Q: What surface of the target does the binder cover?

A: The target is a bacterial peptidase C39-like domain-containing protein. The minibinder covers a charged and aromatic patch of loops and helices near its N-terminus, plus loops from later in the chain. All structures and outcomes here are computed, not measured experimentally.

Q: The target sequence is: MTQIKYVSKRNYSDKKPWLQFGAPNRNEYEKWSPEVCGICCLKMIGDAYGFTSNTSLYQLAMECKQKGGFKELPTGEIQGVFHKPLLDLARSYGLDGNIESNLDLEKITAALQNDRFVILSLDKSKVDPRLKGGHLVLVHAYESASETFLINDPEPILAEDGQNVEIDFNRLEKISNKKGLIIWQGEKI

The starting binder is: DPLRRLLAAVAAQRPRSFGAERRRVKEKLVFLLLDDDDDEELNARDAAKVADFVGSLTPEAVASAVASGKASYTEDERQRLLDEL

Predicted starting complex, target first:
């Protein structure tokens, strides 16, 4: 069983959180840290295999941006992370995977039972109607006896703590966008 | 004690999603109370964010409470107060 070390996109108690994030200054940290939920999910997987242990969230985000993973609009809004560039980034670090546009819970449970990881898009408005947009979380375990998933949430919206959030089948079904990525360890060179 | 009242007001708010919004506001309080960067624009944005979260405070009232806290408490004492939040 591959052990997962939790990664969140912000350290809310750190007076200089851009240092650990790997950004050059506070403005870059504030610009990019809201955008890195998918990057956190990738780093959790990559760190479990030792592939990304020395690579900051900011560096991963900038590499993903270079691969087309983010689009900055003239308004200053940042769109992303786009799933194909995120997969390309994963592959560049020794992982592999699939992009899934019809990712129901049966596919998620099958992936988890085959030692794979799932980066799942959630509809934030289904969690809290005051929130908008998608949010990527790491689904990393399934307990069939209780029909319960374990989720690492890089910006906690499902519970007070984002590490190992338990969510049952019926609730996850209601909040899932049914799309994301299935990621696994690539073939060693 | 203006700082203690500010922190109590922040702690009393009912965040939208399991405290995530309060944690984001705590980050702004850490910047205001513990960071010695005197960037007026960043400080104004942070104070406005805190005031918006509490709802009953103006950004000026937040800034005043922060200034009072810096005058009344050491950095270590301010850190301990924030850790309770």
């Amino acid at each position: 069983m591959t052990q997962i070390k939790y990664v969140s996109k912000r350290n809310y108690s750190d007076k200089k959180p851009w240092l650990q994030f790997g950004a050059p200054n506070r403005n870059e940290y504030e610009k990019w840290s809201p955008e890195v939920c998918g990057i956190c999910c990738l780093k959790m997987i990559g760190d479990a295999y030792g592939f990304t242990s020395n690579t900051s969230l900011y560096q991963l985000a900038m590499e993903c941006k270079q691969k087309g993973g983010f689009k900055e609009l003239p308004t200053g809004e940042i769109q992303g992370v786009f799933h194909k560039p995120l997969l390309d980034l994963a592959r560049s670090y020794g992982l592999d995977g699939n992009i899934e546009s019809n990712l129901d819970l049966e596919k998620i449970t099958a992936a988890l039972q085959n030692d794979r990881f799932v980066i799942l898009s959630l509809d934030k408005s289904k969690v809290d109607p005051r929130l908008k947009g998608g949010h990527l979380v790491l689904v990393h375990a399934y307990e069939s006896a209780s029909e319960t998933f374990l989720i690492n949430d890089p910006e906690p919206i499902l519970a007070e703590d984002g590490q190992n959030v338990e969510i049952d089948f019926n609730r996850l079904e209601k909040i899932s966008n049914k799309k994301g990525l299935i990621i696994w360890q690539g073939e060693k060179i | 004690d203006p700082l203690r009242r500010l922190l109590a007001a922040v702690a009393a708010q009912r965040p939208r999603s399991f405290g995530a919004e309060r944690r984001r506001v705590k980050e702004k309080l850490v910047f205001l109370l513990l960071d010695d960067d005197d960037d007026e624009e960043l400080n104004a944005r942070d104070a406005a964010k805190v005031a918006d979260f509490v709802g009953s405070l103006t950004p000026e009232a937040v800034a005043s409470a922060v200034a009072s806290g810096k005058a009344s408490y050491t950095e270590d004492e301010r850190q301990r107060l924030l850790d309770e939040l």

Each variant is compared with the best design so far, the parent sequence. What happens with binder swaps Arg24 to Met and Glu27 to Asp?

A: Both sit in helix 2, against target Tyr12. Arg24 forms a salt bridge with target Glu155, while Glu27 pairs with target Arg10 and hydrogen-bonds to Tyr29. The variant is predicted to weaken binding. No reliable pose emerges, and the two effects cannot be separated.

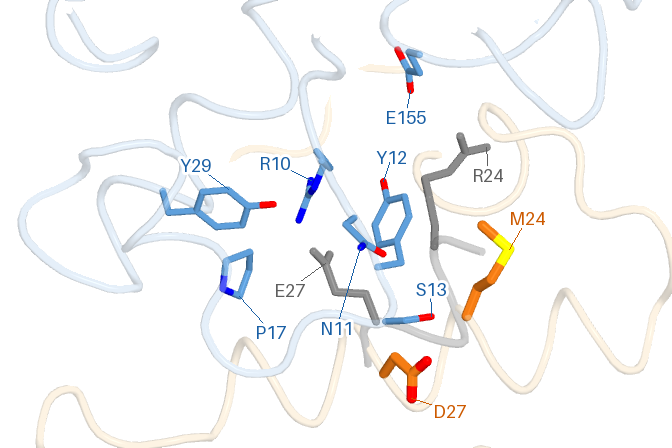
Binder Arg24 to Met and Glu27 to Asp, with old side chains gray, new ones orange, and target residues, including Arg10, Tyr12 and Glu155, blue. The close-ups each come from a single predicted structure, whose polar contacts are dashed; the description keeps to bonds found in a majority of the models.

Q: What about binder Arg23 to Glu with Asp35 to Gln?

A: Arg23, in helix 2, rests on target Tyr12 and Pro156 and hydrogen-bonds to the proline's backbone. Loop residue Asp35 only grazes target Lys15, Lys16 and Trp18. Predicted affinity falls, and the placement is uncertain. Glutamate cannot donate that hydrogen bond, which may contribute.

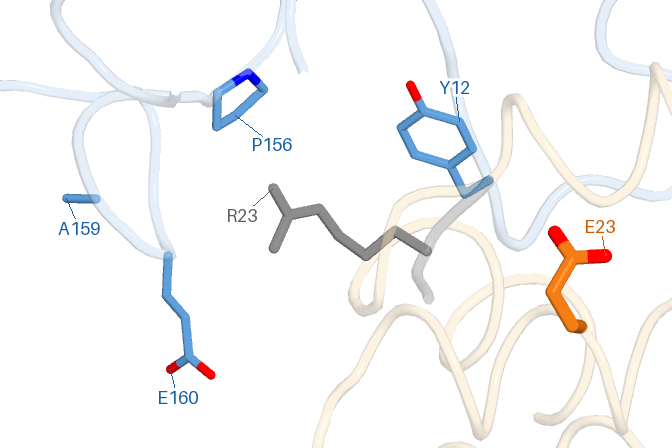
Binder Arg23 to Glu, overlaid on the parent's pose, near target Tyr12 and Pro156.

Q: And binder Arg22 to Tyr with Val30 to His?

A: Within helix 2, Arg22 brushes target Glu160 and Val30 lies against target Lys15. This pair is predicted to weaken binding. There is no dependable pose, though histidine may fit poorly in the smaller valine's place.

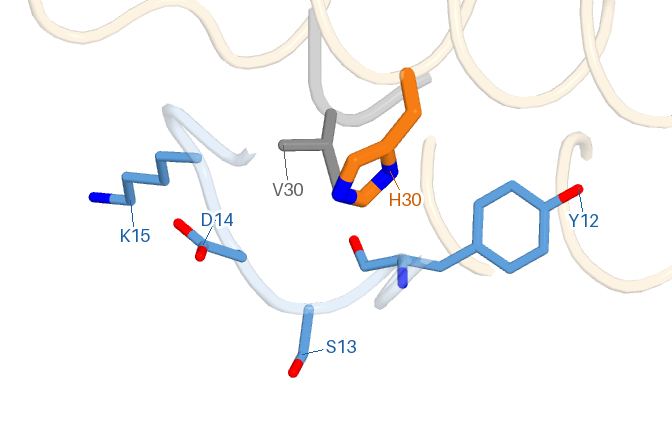
Binder Val30 to His beside target Ser13 and Lys15.

Q: How do binder Ser17 to Lys and Glu75 to Gln fare?

A: Loop residue Ser17 contacts target Ile157, and Glu75, in helix 5, forms a salt bridge with target Lys15. Predicted affinity drops, with the complex left uncertain. Neutralizing Glu75 is one possible cause.

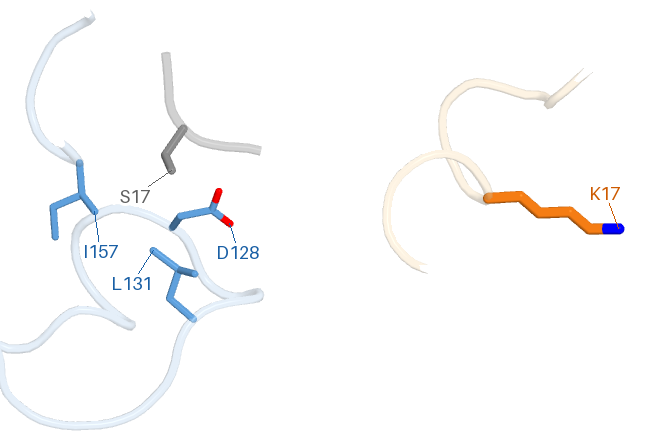
Binder Ser17 to Lys, overlaid on the parent's pose, near target Leu131 and Ile157.

Q: What of binder Phe18 to Tyr with Asp46 to Asn?

A: Phe18, in a loop, leans on target Leu158 and Ala159. Asp46, in helix 3, pairs with target Arg26 but lies near the like-charged Glu30. Together the swaps are predicted to weaken binding. No trustworthy pose results; asparagine would give up the salt bridge, but its share is unknown.

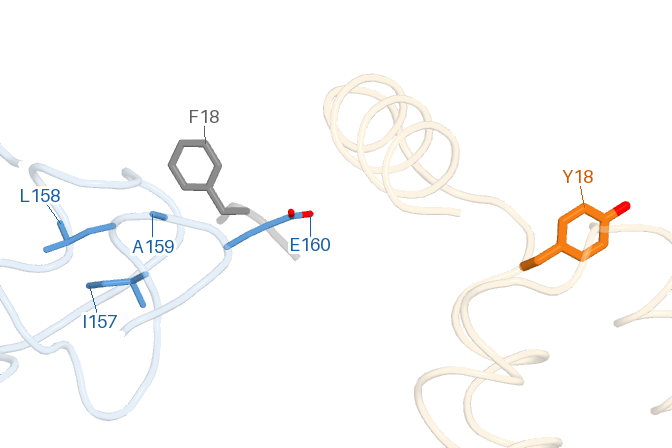
Binder Phe18 to Tyr, overlaid on the parent's pose, near target Leu158 and Ala159.

Q: Suppose the only swap is binder Glu75 to Asp?

A: Glu75 reaches target Lys15. With aspartate, predicted affinity falls and the binder cannot be placed reliably. The charge is unchanged, so side-chain length probably matters.

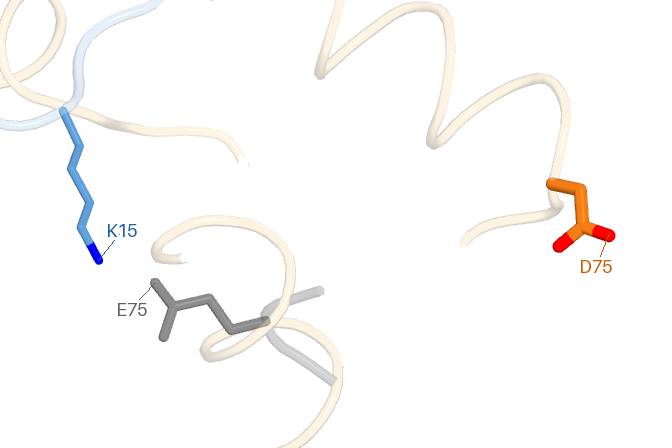
Binder Glu75 to Asp, overlaid on the parent's pose, near target Lys15.

Q: And binder Arg23 to Val with Glu75 to Leu?

A: These hold the hydrogen bond to target Pro156 and the salt bridge to target Lys15, respectively. The combination is predicted to weaken binding. Its pose is unresolved, but neither hydrocarbon side chain could make those polar contacts.

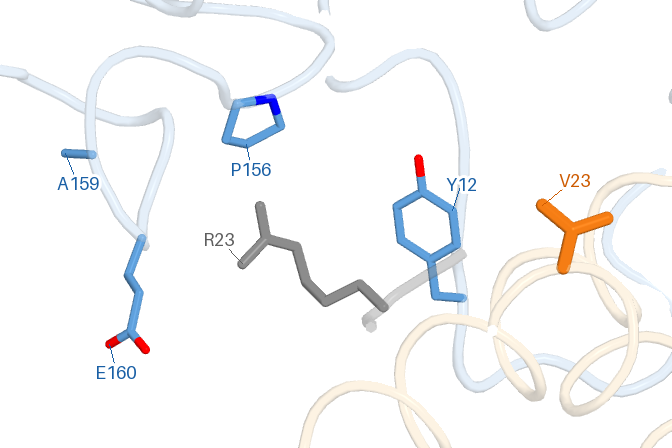
Binder Arg23 to Val, overlaid on the parent's pose, near target Tyr12 and Pro156.

Q: What follows from binder Lys28 to Leu with Glu75 to Ala?

A: Lys28, in helix 2, pairs with target Glu30 while sitting near the positive Arg26, and Glu75 pairs with target Lys15. Predicted affinity declines, without a convincing pose. Losing two salt bridges plausibly outweighs any relief of repulsion.

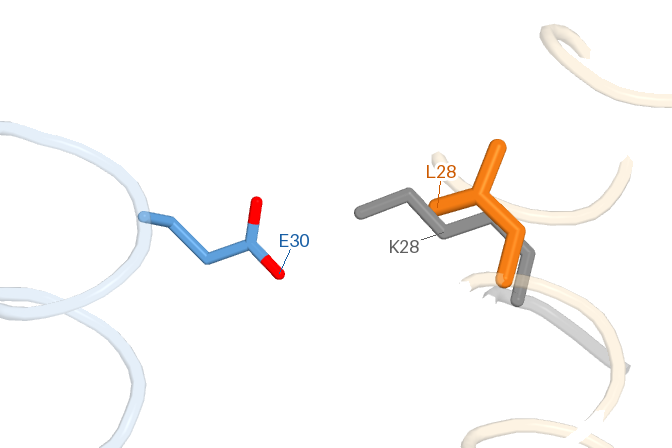
Binder Lys28 to Leu near target Glu30.

Q: How about binder Glu27 to Leu with Asp46 to Glu?

A: Glu27 engages target Arg10, Tyr12 and Tyr29, and Asp46 engages target Arg26. These swaps are predicted to weaken binding and leave the placement in doubt. Leucine cannot hydrogen-bond to Tyr29, and the longer acid might sit less well, so either could be responsible.

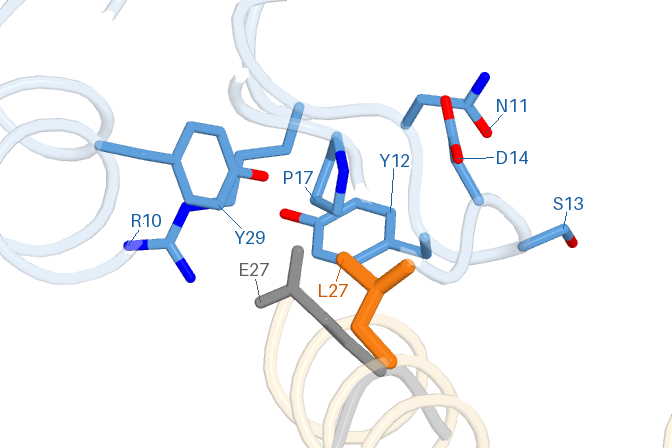
Binder Glu27 to Leu, overlaid on the parent's pose, near target Arg10, Tyr12 and Tyr29.

Q: And binder Ala20 to Pro with Glu27 to Gln?

A: Ala20, in helix 2, skims target Pro156, while Glu27 has its salt bridge to target Arg10 and hydrogen bond to Tyr29. Predicted affinity rises, making this the parent sequence. Pro20 lightly touches target Glu155 and Ile157. Gln27 loses the salt bridge but keeps the Tyr12 packing and Tyr29 hydrogen bond, suggesting that reach and hydrogen bonding matter more than charge here. Proline may also steady the helix's start, so neither swap gets sole credit.

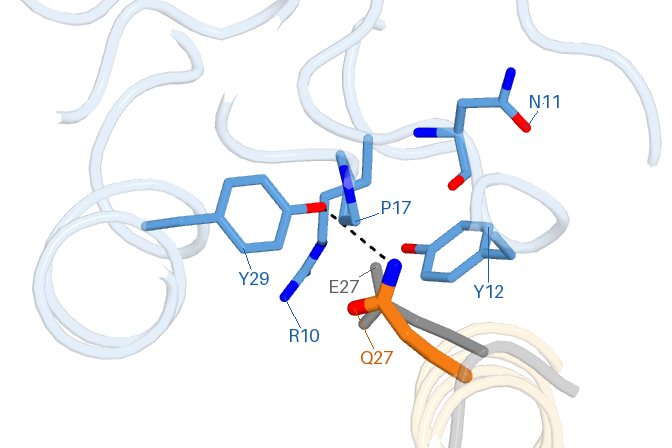
Binder Glu27 to Gln among target Arg10, Tyr12 and Tyr29.

Q: What do binder Asp35 to Ser and Leu42 to Phe do?

A: In this parent, Asp35 makes no lasting target contact, and Leu42, in helix 3, only grazes target Arg26 and Asn27. The variant is predicted to strengthen binding, and both swaps carry forward. Ser35 also lacks steady contact, but Phe42 settles against both target residues. Elsewhere, binder Arg24 regains its bridge to target Glu155, and binder Arg45 no longer crowds target Arg26. A broad ring suits arginine's flat face, a plausible explanation although the swap is not isolated.

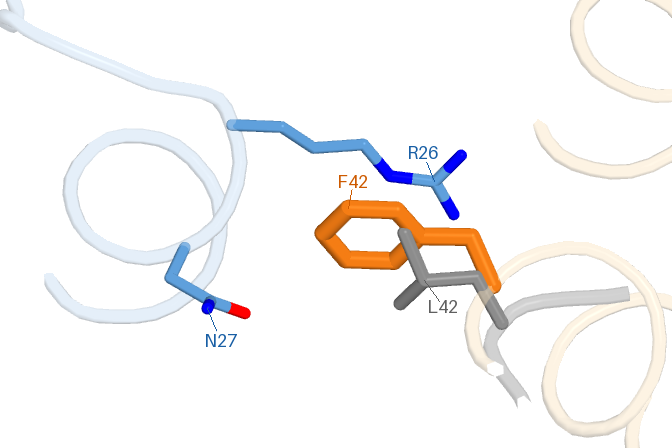
Binder Leu42 to Phe beside target Arg26 and Asn27.

Q: What about binder Phe18 to Pro alone?

A: Phe18 now rests on target Leu131. Predicted affinity rises with proline, which joins the parent sequence. Pro18 contacts both target Arg130 and Leu131, perhaps because a compact residue lets the loop nestle closer.

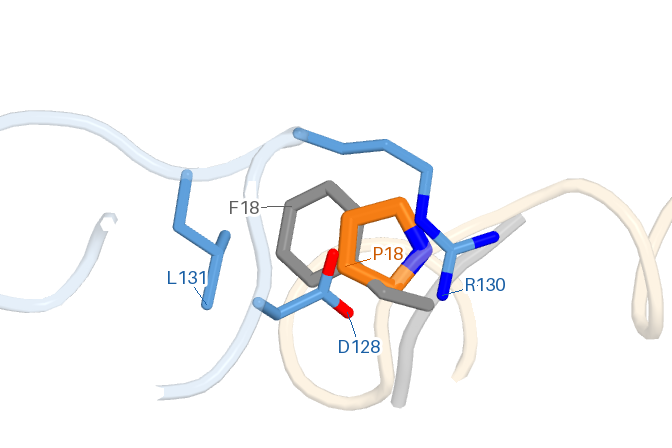
Binder Phe18 to Pro beside target Arg130 and Leu131.

Q: And binder Pro18 to Thr?

A: Pro18 sits against target Arg130 and Leu131. Predicted affinity is essentially unchanged, so the parent sequence stays. Threonine keeps both contacts, suggesting that proline's rigidity is unnecessary. Binder Ser17 gains a backbone hydrogen bond to target Arg130, and the bridge to target Glu155 passes from binder Arg24 to Arg23.

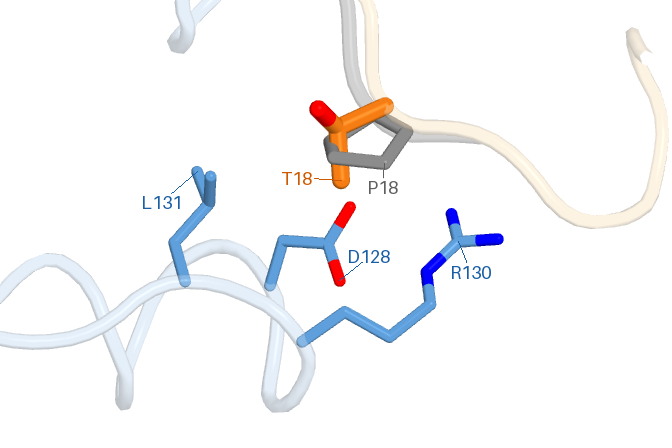
Binder Pro18 to Thr near target Asp128, Arg130 and Leu131.

Q: How does binder Arg24 to Asn with Asp46 to Asn fare?

A: Arg24 pairs with target Glu155 but presses against the like-charged Arg10, and Asp46 pairs with target Arg26. Predicted affinity falls sharply, and no credible pose remains. Neutral amides can make neither salt bridge, which may explain the loss, though the blame cannot be divided.

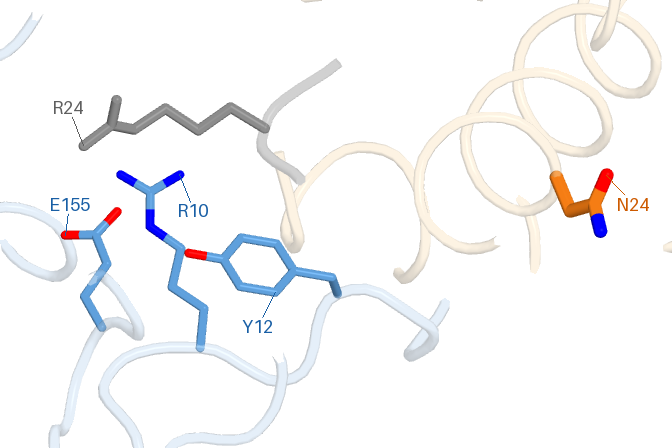
Binder Arg24 to Asn, overlaid on the parent's pose, near target Arg10 and Glu155.

Q: What about binder Pro18 to Thr with Arg24 to Asp?

A: Pro18 contacts target Arg130 and Leu131, while Arg24 lies between target Arg10 and Glu155. This variant is predicted to strengthen binding and becomes the parent sequence. Thr18 keeps its contacts, and Asp24 forms a salt bridge with Arg10. Binder Ser17 gains its backbone bond to target Arg130 and binder Gln27 packs on target Tyr29, although binder Arg45 again nears target Arg26. Since Thr18 alone made little difference, the gain probably comes from Asp24 turning repulsion into attraction.

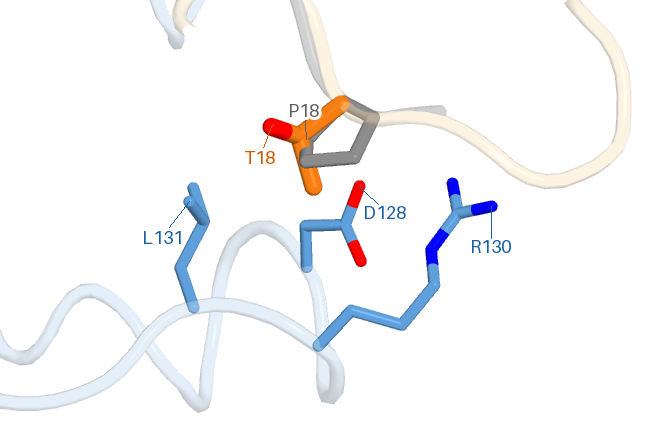
Binder Pro18 to Thr beside target Arg130 and Leu131.

Q: Which design is best overall?

A: That last variant, with far stronger predicted binding than the start and a confidently modelled interface. It carries Thr18, Pro20, Asp24, Gln27, Ser35 and Phe42.

Its sequence is: DPLRRLLAAVAAQRPRSTGPERRDVKQKLVFLLLSDDDDEEFNARDAAKVADFVGSLTPEAVASAVASGKASYTEDERQRLLDEL

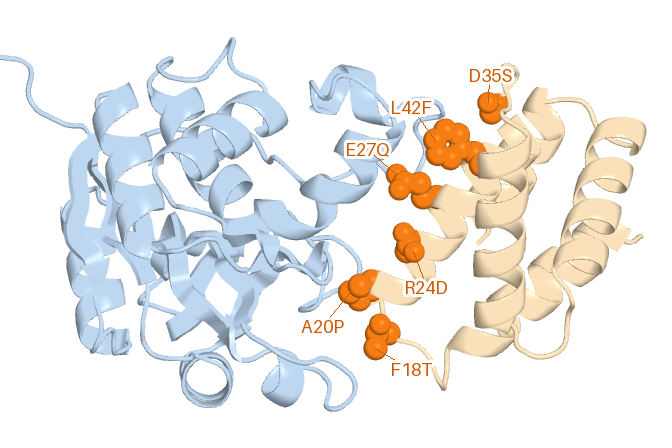
The final complex, with the target pale blue, the binder pale orange, and side chains that differ from the start as orange spheres.

Q: What does this target want from a binder?

A: The predictions favor an interface built around binder helix 2: Arg23 against target Tyr12, Glu155 and Pro156, an acid at 24 facing target Arg10, and glutamine at 27 hydrogen-bonding to target Tyr29. Binder Phe31, never varied, covers target Pro17, Trp18 and Arg26.

Around that core, they favor a compact residue at binder position 18 against target Arg130 and Leu131 and, with less certainty, proline at 20 and an aromatic ring at 42. Binder Lys28, Asp46 and Glu75 supply charge partners for target Glu30, Arg26 and Lys15.

They disfavor shortening binder Glu75 and placing a positive charge beside target Arg10. Replacing binder Arg23, Lys28, Val30 or Asp46 also looks risky, though that evidence comes only from paired swaps.